Shaping an antibody against a YlxR family protein

A phenylalanine sits on a helix near the end of this target, a YlxR family protein from a Deltaproteobacteria bacterium, and the starting antibody meets it with an aromatic ring from each chain. Every structure and outcome here is computed, and no binding has been measured.

The target: MRTSVGPMRTCVGCRQRDARAMLTRLTARDGRLHVDLDKRAPGRGAWVHARATCLEAFARRGGFVRSLRCVIPKPQRVALRASFSEVQA

The starting antibody Fv: VH: EVKLVESGGGLVQPGGSLRLACATSGFSDDDPTQSWVRQPPGKALEWLGFIRESPDTETTEYSASVKGRFTISRDNSQSSLYLQMNTLRAEDSATYYCARHWFPHNEKKHYWGQGTLVTVSA VL: DIVMTQSPSSLAVSAGEKVTMNCKSSQSLQANDVDLEKLAWYQQKPGQSPKLLIYWARKQVSGVPDRFTGSGSGTDFALTISSVQAEDLAVYYCKQMFSTKTFGGGTKLEIK

The two are predicted to dock like this:
């Protein structure tokens, strides 16, 4: 079996490690959550699978996000999940 | 392979009712949001509404043009989406599409059926 | 309701030309809770179902040719095709996803 795996990151939802390519990067600026679409924004990042279970788990956790070193309010975590769901419609 | 197939279209009189179905297959258990969109012949696309299944609730939302007349539902036993259309008007004549998005492994997937034609005519 | 206005309504270009089409919303599509632009672009070829090209204003769907690029923010958005090909003959729709979804009226692209 051939494995060519890029950098590994931990999902803030399920807490499992996965290849960077399989995860969505999040950053924070002025206490506001940002989806880093290109994975190139400067500063600290958090990583999450773009699937309902992981986004829901992230929404339910406490507000402090260790990899971002800041509190992300629950409304923003809930809105992140909604954003992925809304794209279907 | 993911598939969506609409059915139930046809000719109906003004004031009548019609129920459209969208058979889906090949989707995972991930949080699916499914929607209905219509297109009158030669005109622009019009979003009608969606149904989103979440762990806590089933959420529906409708466009103003159909709210109160159309109802979106799902069959919990199998992968089918429905559109119940009541009090039909000539303006409701269109091709009706179902659509679904799916985010497997950080890849956006958005699927449409081929459409089913509804003609409302006296 | 959020009104989506697309321009031009139609255009015809030669293959290989660069095309930009515009979409304007009646209010900002940037979500206050998460910094995302709630705007998508769809392609509908003659006789076919629509196909999603771009979401969140600029994120390209996997498998969509690189010549398709989305840009803009707030109320002003654009779809650019860097080198138009014959198979790009279609009507292009923008759709807002900020609240009750709304499509624009479409831009019909013809290839000479």
């Amino acid at each position: 079996m051939r494995t060519s795996v890029g950098p590994m990151r931990t999902c803030v939802g399920c807490r499992q490690r996965d290849a960077r390519a399989m995860l969505t990067r999040l950053t924070a600026r002025d206490g506001r959550l940002h989806v880093d679409l290109d994975k190139r924004a400067p500063g600290r990042g958090a990583w999450v699978h773009a699937r309902a279970t992981c986004l829901e788990a992230f929404a339910r956790r406490g507000g402090f996000v260790r990899s971002l070193r800041c509190v992300i309010p629950k409304p923003q975590r809930v809105a992140l999940r909604a954003s992925f769901s809304e794209v279907q419609a | 392979e993911v598939k969506l197939v609409e059915s139930g279209g046809g000719l109906v009189q003004p004031g009548g009712s019609l129920r459209l179905a969208c058979a889906t297959s090949g989707f995972s258990d991930d949080d699916p949001t499914q929607s209905w969109v219509r297109q009158p012949p030669g005109k622009a696309l019009e979003w009608l509404g969606f149904i989103r299944e979440s762990p806590d609730t089933e959420t529906t939302e409708y466009s103003a043009s159909v709210k109160g007349r159309f109802t979106i539902s799902r069959d919990n036993s199998q992968s089918s989406l429905y559109l119940q259309m009541n009090t039909l008007r000539a303006e409701d004549s269109a091709t009706y599409y179902c659509a679904r998005h799916w985010f497997p492994h950080n890849e956006k997937k958005h699927y449409w059926g081929q459409g089913t034609l509804v003609t409302v005519s006296a | 309701d959020i009104v989506m206005t697309q321009s031009p309504s139609s255009l015809a270009v030669s293959a290989g030309e660069k095309v930009t089409m515009n979409c304007k919303s009646s209010q900002s599509l940037q979500a206050n809770d998460v910094d995302l632009e709630k705007l998508a672009w769809y392609q509908q070829k003659p006789g076919q179902s629509p196909k999603l090209l771009i979401y969140w204003a600029r994120k390209q769907v996997s498998g969509v040719p690189d010549r398709f690029t989305g840009s803009g923010s707030g109320t002003d958005f654009a779809l650019t095709i860097s080198s138009v090909q014959a198979e790009d003959l279609a009507v292009y729709y923008c759709k807002q996803m900020f609240s009750t979804k709304t499509f624009g009226g479409g831009t019909k692209l013809e290839i000479k």

Numbering runs sequentially along each chain. Antibody residues are marked heavy or light, and the rest, including that phenylalanine, F84, belong to the target. Each trial is compared with the reference, the best design so far.

The first trial is heavy D31N/P55I with light D33Q. Heavy D31 touches A52 and pairs with R81, heavy P55 has no steady contact, and light D33 lies against Q76 and A79. The modelled interface improves, and these replacements carry forward. Heavy N31 lets go, but heavy D56 picks up R81, heavy I55 meets E56, and light Q33 extends to P75. Longer side chains may cover these helices better.

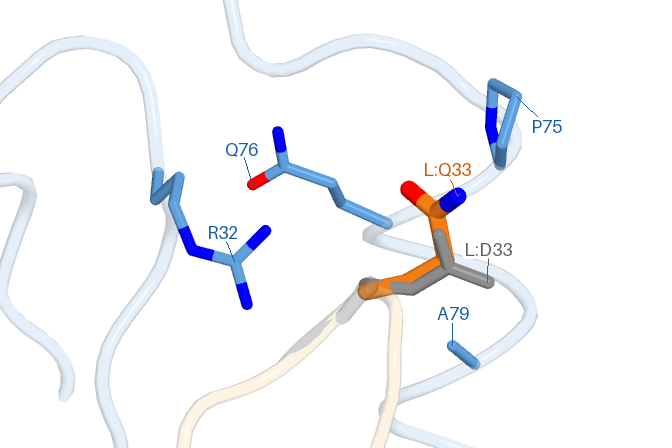
Light D33Q near R32, P75, Q76 and A79, with old side chains gray, new ones orange and the target blue. Only one of the repeated predictions is pictured each time, with dashes for its possible hydrogen bonds; a bond that most other predictions lack is treated as absent in the text.

Next comes heavy F103V with light D35N/W56T. Heavy F103, in CDR-H3, rests on A50, R51, A52, L55, F84 and S85. Light D35 hydrogen-bonds to H34, and light W56 covers L37, S83, F84 and V87. The modelled interface deteriorates sharply, leaving no reliable pose. Removing both rings from F84 plausibly costs too much nonpolar contact.

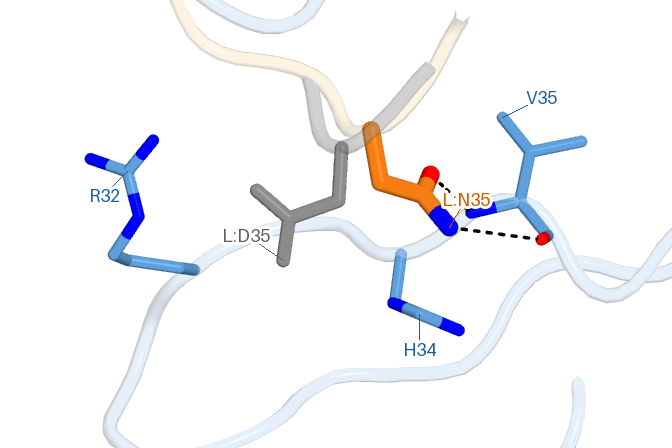
Light D35N beside R32, H34 and V35.

Heavy R100L with light V34I/D35G alters an arginine grazing Q88 and A89, a valine against A79 and L80, and the partner of H34. Here the modelled interface deteriorates. Light I34 adds Q76, but heavy L100 and light G35 hold nothing steadily. Glycine has no side chain to offer H34, which may explain the loss.

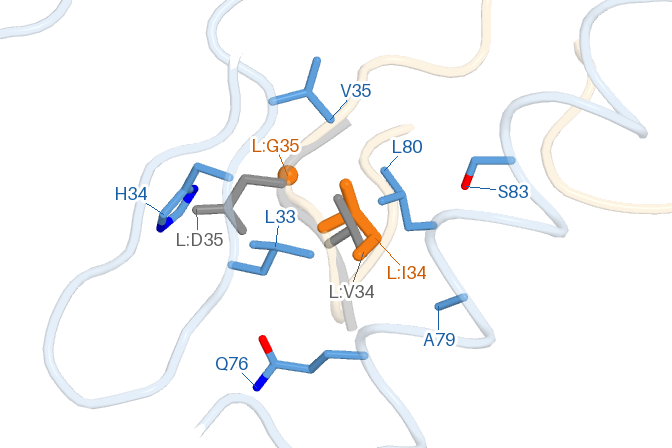
Light V34I/D35G with L33, H34, V35, Q76, A79, L80 and S83.

Light D35F/R58I/K59M changes that same aspartate and two CDR-L2 residues on L37, with light R58 also pairing with D38. The result is a deterioration of the modelled interface. Light F35 lies on R32 and H34, and the other two keep L37, but the hydrogen bond and salt bridge vanish. Nonpolar contact apparently does not compensate.

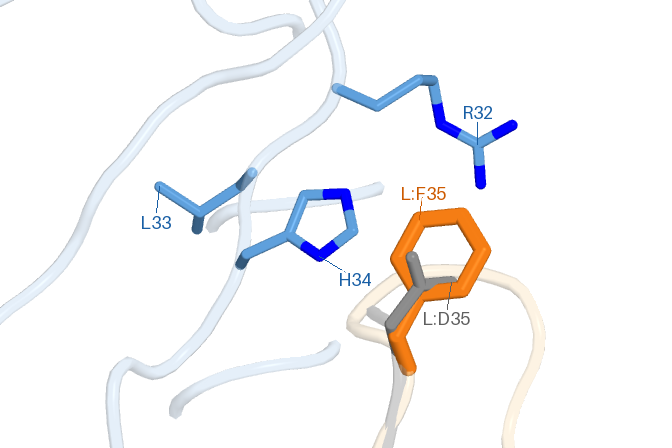
Light D35F near R32, L33 and H34.

In light L36Q/M97R, the outgoing leucine touches V35 and the methionine V87. The modelled interface deteriorates so far that no dependable pose emerges. Polar groups are probably poor partners for these valines, though either replacement could be responsible.

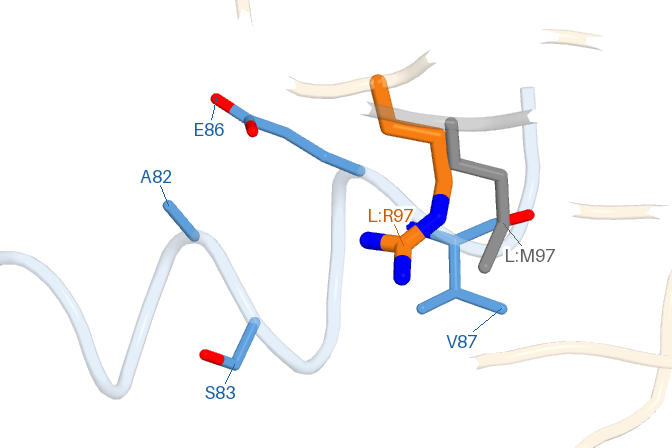
Light M97R with A82, S83, E86 and V87.

Heavy H101T comes with light N32F. The histidine bonds to the S85 backbone and lies along E86, V87 and Q88, while light N32 makes a backbone hydrogen bond to R32. A steep deterioration of the modelled interface follows. Light F32 keeps its bond, but heavy T101 touches only S85, and heavy D56 loses R81. Threonine may be too short to follow the target's tail.

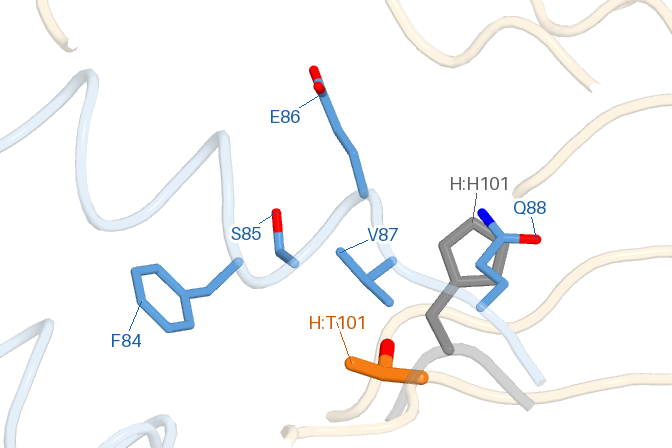
Heavy H101T alongside F84, S85, E86, V87 and Q88.

Heavy R100I with light D35E revisits the arginine skimming Q88 and A89 and the aspartate on H34. The modelled interface deteriorates. Heavy I100 only brushes A89, while light E35 keeps H34 and gains a salt bridge to R29 and a backbone bond to L33. Bonds along the tail are both lost and gained, so the contacts give no clear explanation.

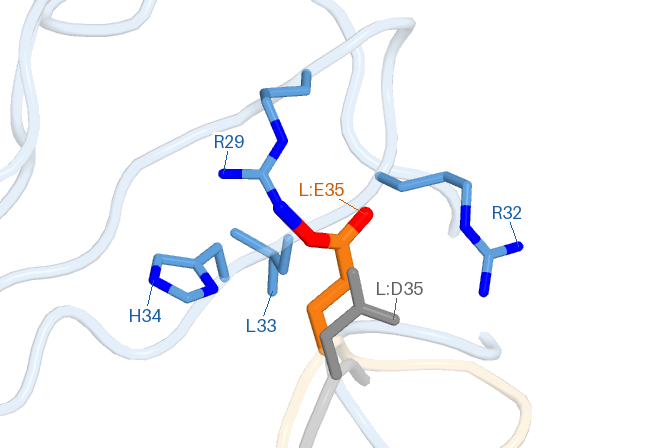
Light D35E with R29, R32, L33 and H34.

The next trial is heavy F103L with light L36F/K38R. The phenylalanine spans the patch around A50 and F84, the leucine touches V35, and the lysine bonds to S83 and pairs with E86. The modelled interface deteriorates severely, and no pose can be trusted. The bulkier light chain residues might crowd the site, but nothing isolates the cause.

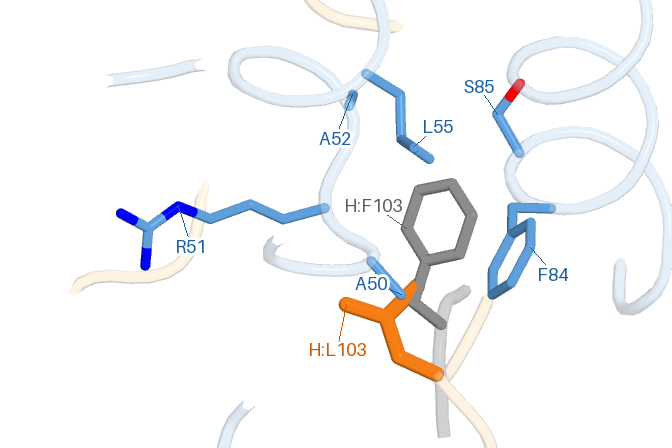
Heavy F103L with A50, R51, A52, L55, F84 and S85.

Heavy F103S with light Q33G/K59F replaces that ring again, along with the glutamine on P75, Q76 and A79 and a lysine on L37. By a wide margin, the modelled interface deteriorates. Heavy S103 just grazes A50, light G33 trades its helix contacts for a backbone bond to L33, and light F59 retains L37. Two small residues probably leave too much surface uncovered.

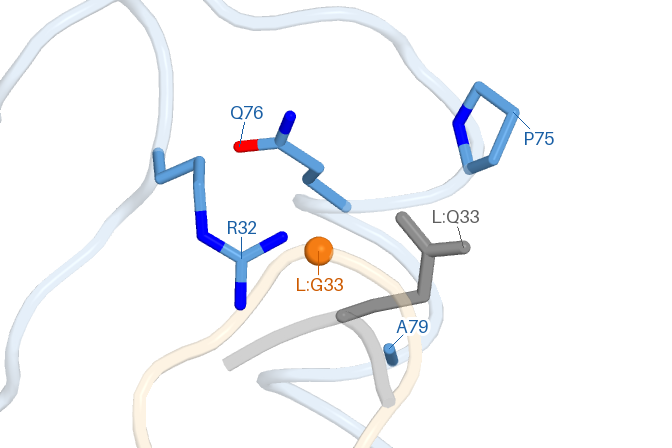
Light Q33G near R32, P75, Q76 and A79.

Heavy I55Q/D56E with light A31G changes the CDR-H2 partners of E56 and R81, plus an alanine skimming R32. This time the modelled interface deteriorates. Light G31 still skims R32, but neither new heavy residue makes steady contact. Glutamate keeps the charge yet loses the salt bridge, suggesting that geometry matters too.

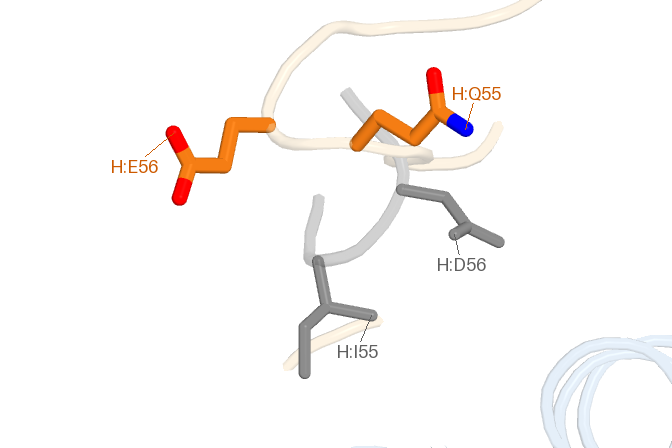
Heavy I55Q/D56E, with the old binder laid onto the new pose and no target residue near enough to draw.

In heavy A99T/H101R with light W56L, the old residues touch Q88, the S85 to Q88 stretch, and the L37, S83, F84 and V87 patch, respectively. The modelled interface deteriorates greatly, and the pose moves. Heavy T99 brushes A89, heavy R101 holds only S85, and light L56 keeps just S83 and F84. Leucine likely cannot span what tryptophan does.

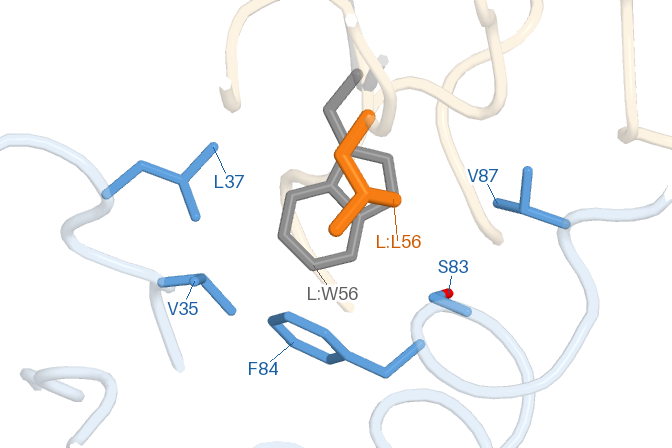
Light W56L with V35, L37, S83, F84 and V87.

Heavy E53D with light A31S/D35N alters a glutamate paired with R81, the alanine near R32 and the aspartate on H34. The modelled interface improves, making this the reference. Heavy D53 keeps R81, light S31 has no steady contact, and light N35 stays on H34 while bonding to the V35 backbone. An amide both donates and accepts hydrogen bonds, which may suit this strand. Light D35N also appears in the second trial, so that loss more likely comes from the rings.

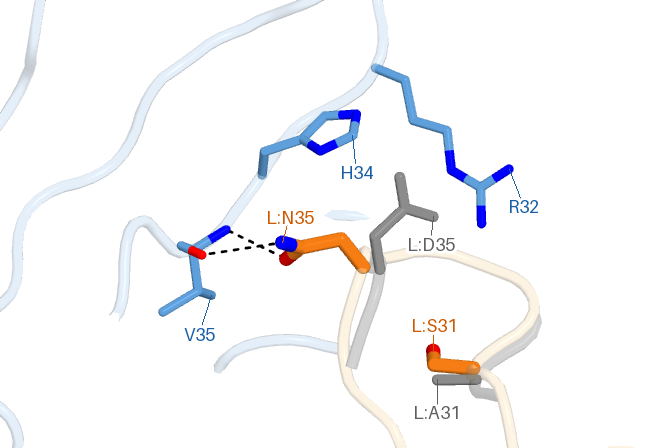
Light A31S/D35N beside R32, H34 and V35.

Heavy W102S with light Y55W/K59F replaces a tryptophan grazing F84, V87 and Q88, a framework tyrosine on V87, and the lysine on L37. The modelled interface deteriorates heavily. Heavy S102 brushes only Q88, light W55 adds F84, and light F59 keeps L37, while hydrogen bonds to S83, V87 and Q88 disappear. The heavy chain tryptophan may have been bracing CDR-H3.

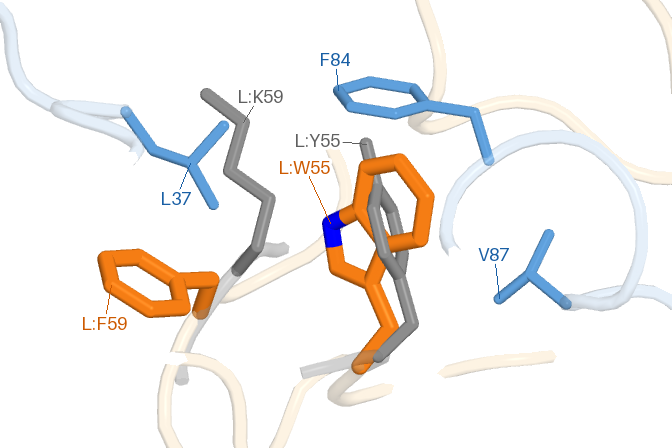
Light Y55W/K59F near L37, F84 and V87.

Light K38Y/K101H exchanges one lysine bonded to S83 and another just reaching E86. With the pose shifting, the modelled interface improves, and both replacements join the reference. Light Y38 both bonds to and rests on S83, and light H101 bonds to the E86 backbone. Heavy T33, F50 and K108 gain S85, V87 and E86, respectively, so the benefit may lie in resettling the tail.

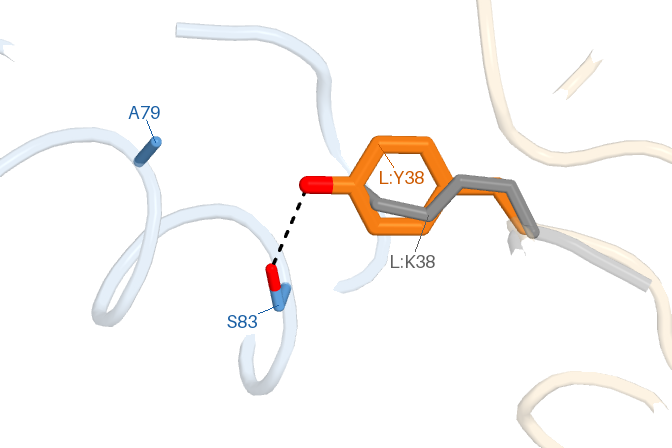
Light K38Y beside A79 and S83.

Heavy P104E with light R58K changes a proline without steady contact and an arginine on L37. The modelled interface is about unchanged, and the reference stays. Neither new residue holds the target, suggesting that these positions contribute little in this pose.

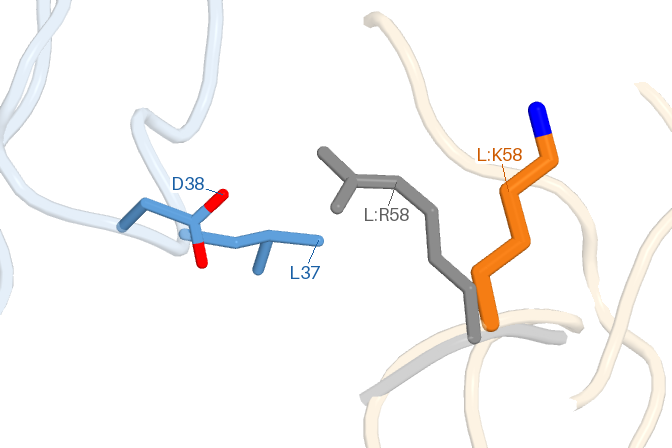
Light R58K near L37 and D38.

In heavy D30S/H101L/F103L, the aspartate skims T53, the histidine bonds to the F84 backbone and touches S85 and E86, and the phenylalanine rests on A50 and F84. The modelled interface holds level, so the reference stands. Heavy S30 has no steady contact, heavy L101 keeps S85 and E86, and heavy L103 keeps F84. Leucine seems to supply enough bulk at both CDR-H3 positions, at least in this pose.

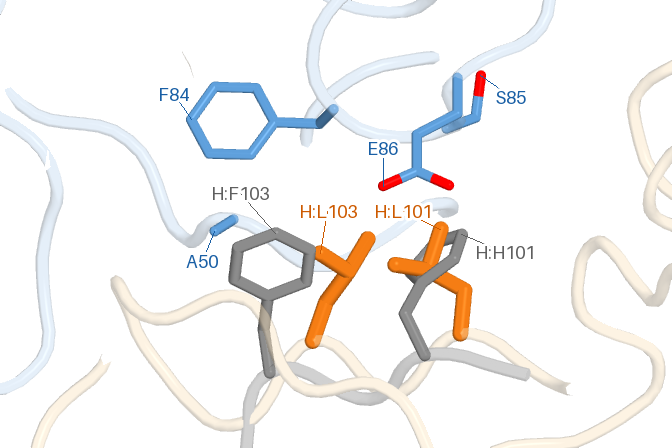
Heavy H101L/F103L with A50, F84, S85 and E86.

The best design combines heavy D31N/E53D/P55I with light A31S/D33Q/D35N/K38Y/K101H. Its modelled interface is confidently predicted and greatly improved over the start.

Its sequence: VH: EVKLVESGGGLVQPGGSLRLACATSGFSDDNPTQSWVRQPPGKALEWLGFIRDSIDTETTEYSASVKGRFTISRDNSQSSLYLQMNTLRAEDSATYYCARHWFPHNEKKHYWGQGTLVTVSA VL: DIVMTQSPSSLAVSAGEKVTMNCKSSQSLQSNQVNLEYLAWYQQKPGQSPKLLIYWARKQVSGVPDRFTGSGSGTDFALTISSVQAEDLAVYYCKQMFSTHTFGGGTKLEIK

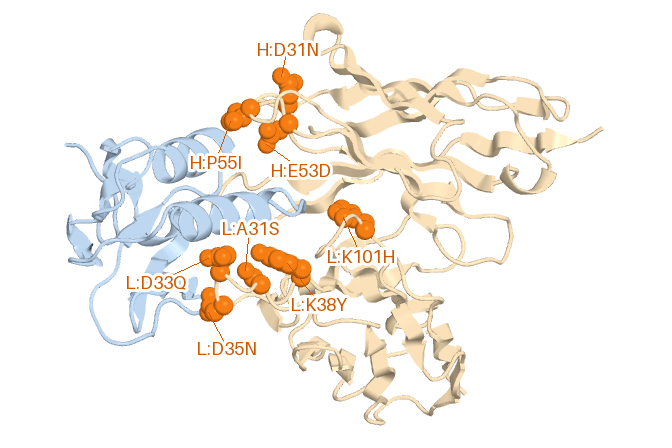
The final complex, with the target pale blue, the binder pale orange and side chains that differ from the start as orange spheres.

For this target, the predictions favor nonpolar cover around F84, from tryptophan at light 56 and phenylalanine at heavy 103, where leucine is tolerated in the final pose. They favor aspartates at heavy 53 and 56 for R81, with isoleucine between them at heavy 55. CDR-L1 fares best with glutamine at light 33 on the helix, asparagine at 35 and leucine at 36 along the H34 and V35 strand, and tyrosine at 38 on S83. Histidines at heavy 101 and light 101 bond to the backbone at F84 and E86, though the heavy one can give way to leucine.

The predictions discourage tiny side chains at heavy 102 and 103, shrinking light W56, threonine or arginine at heavy 101, and polar replacements at light 36 and 97. Since every trial combines replacements, these preferences remain inferences about individual positions.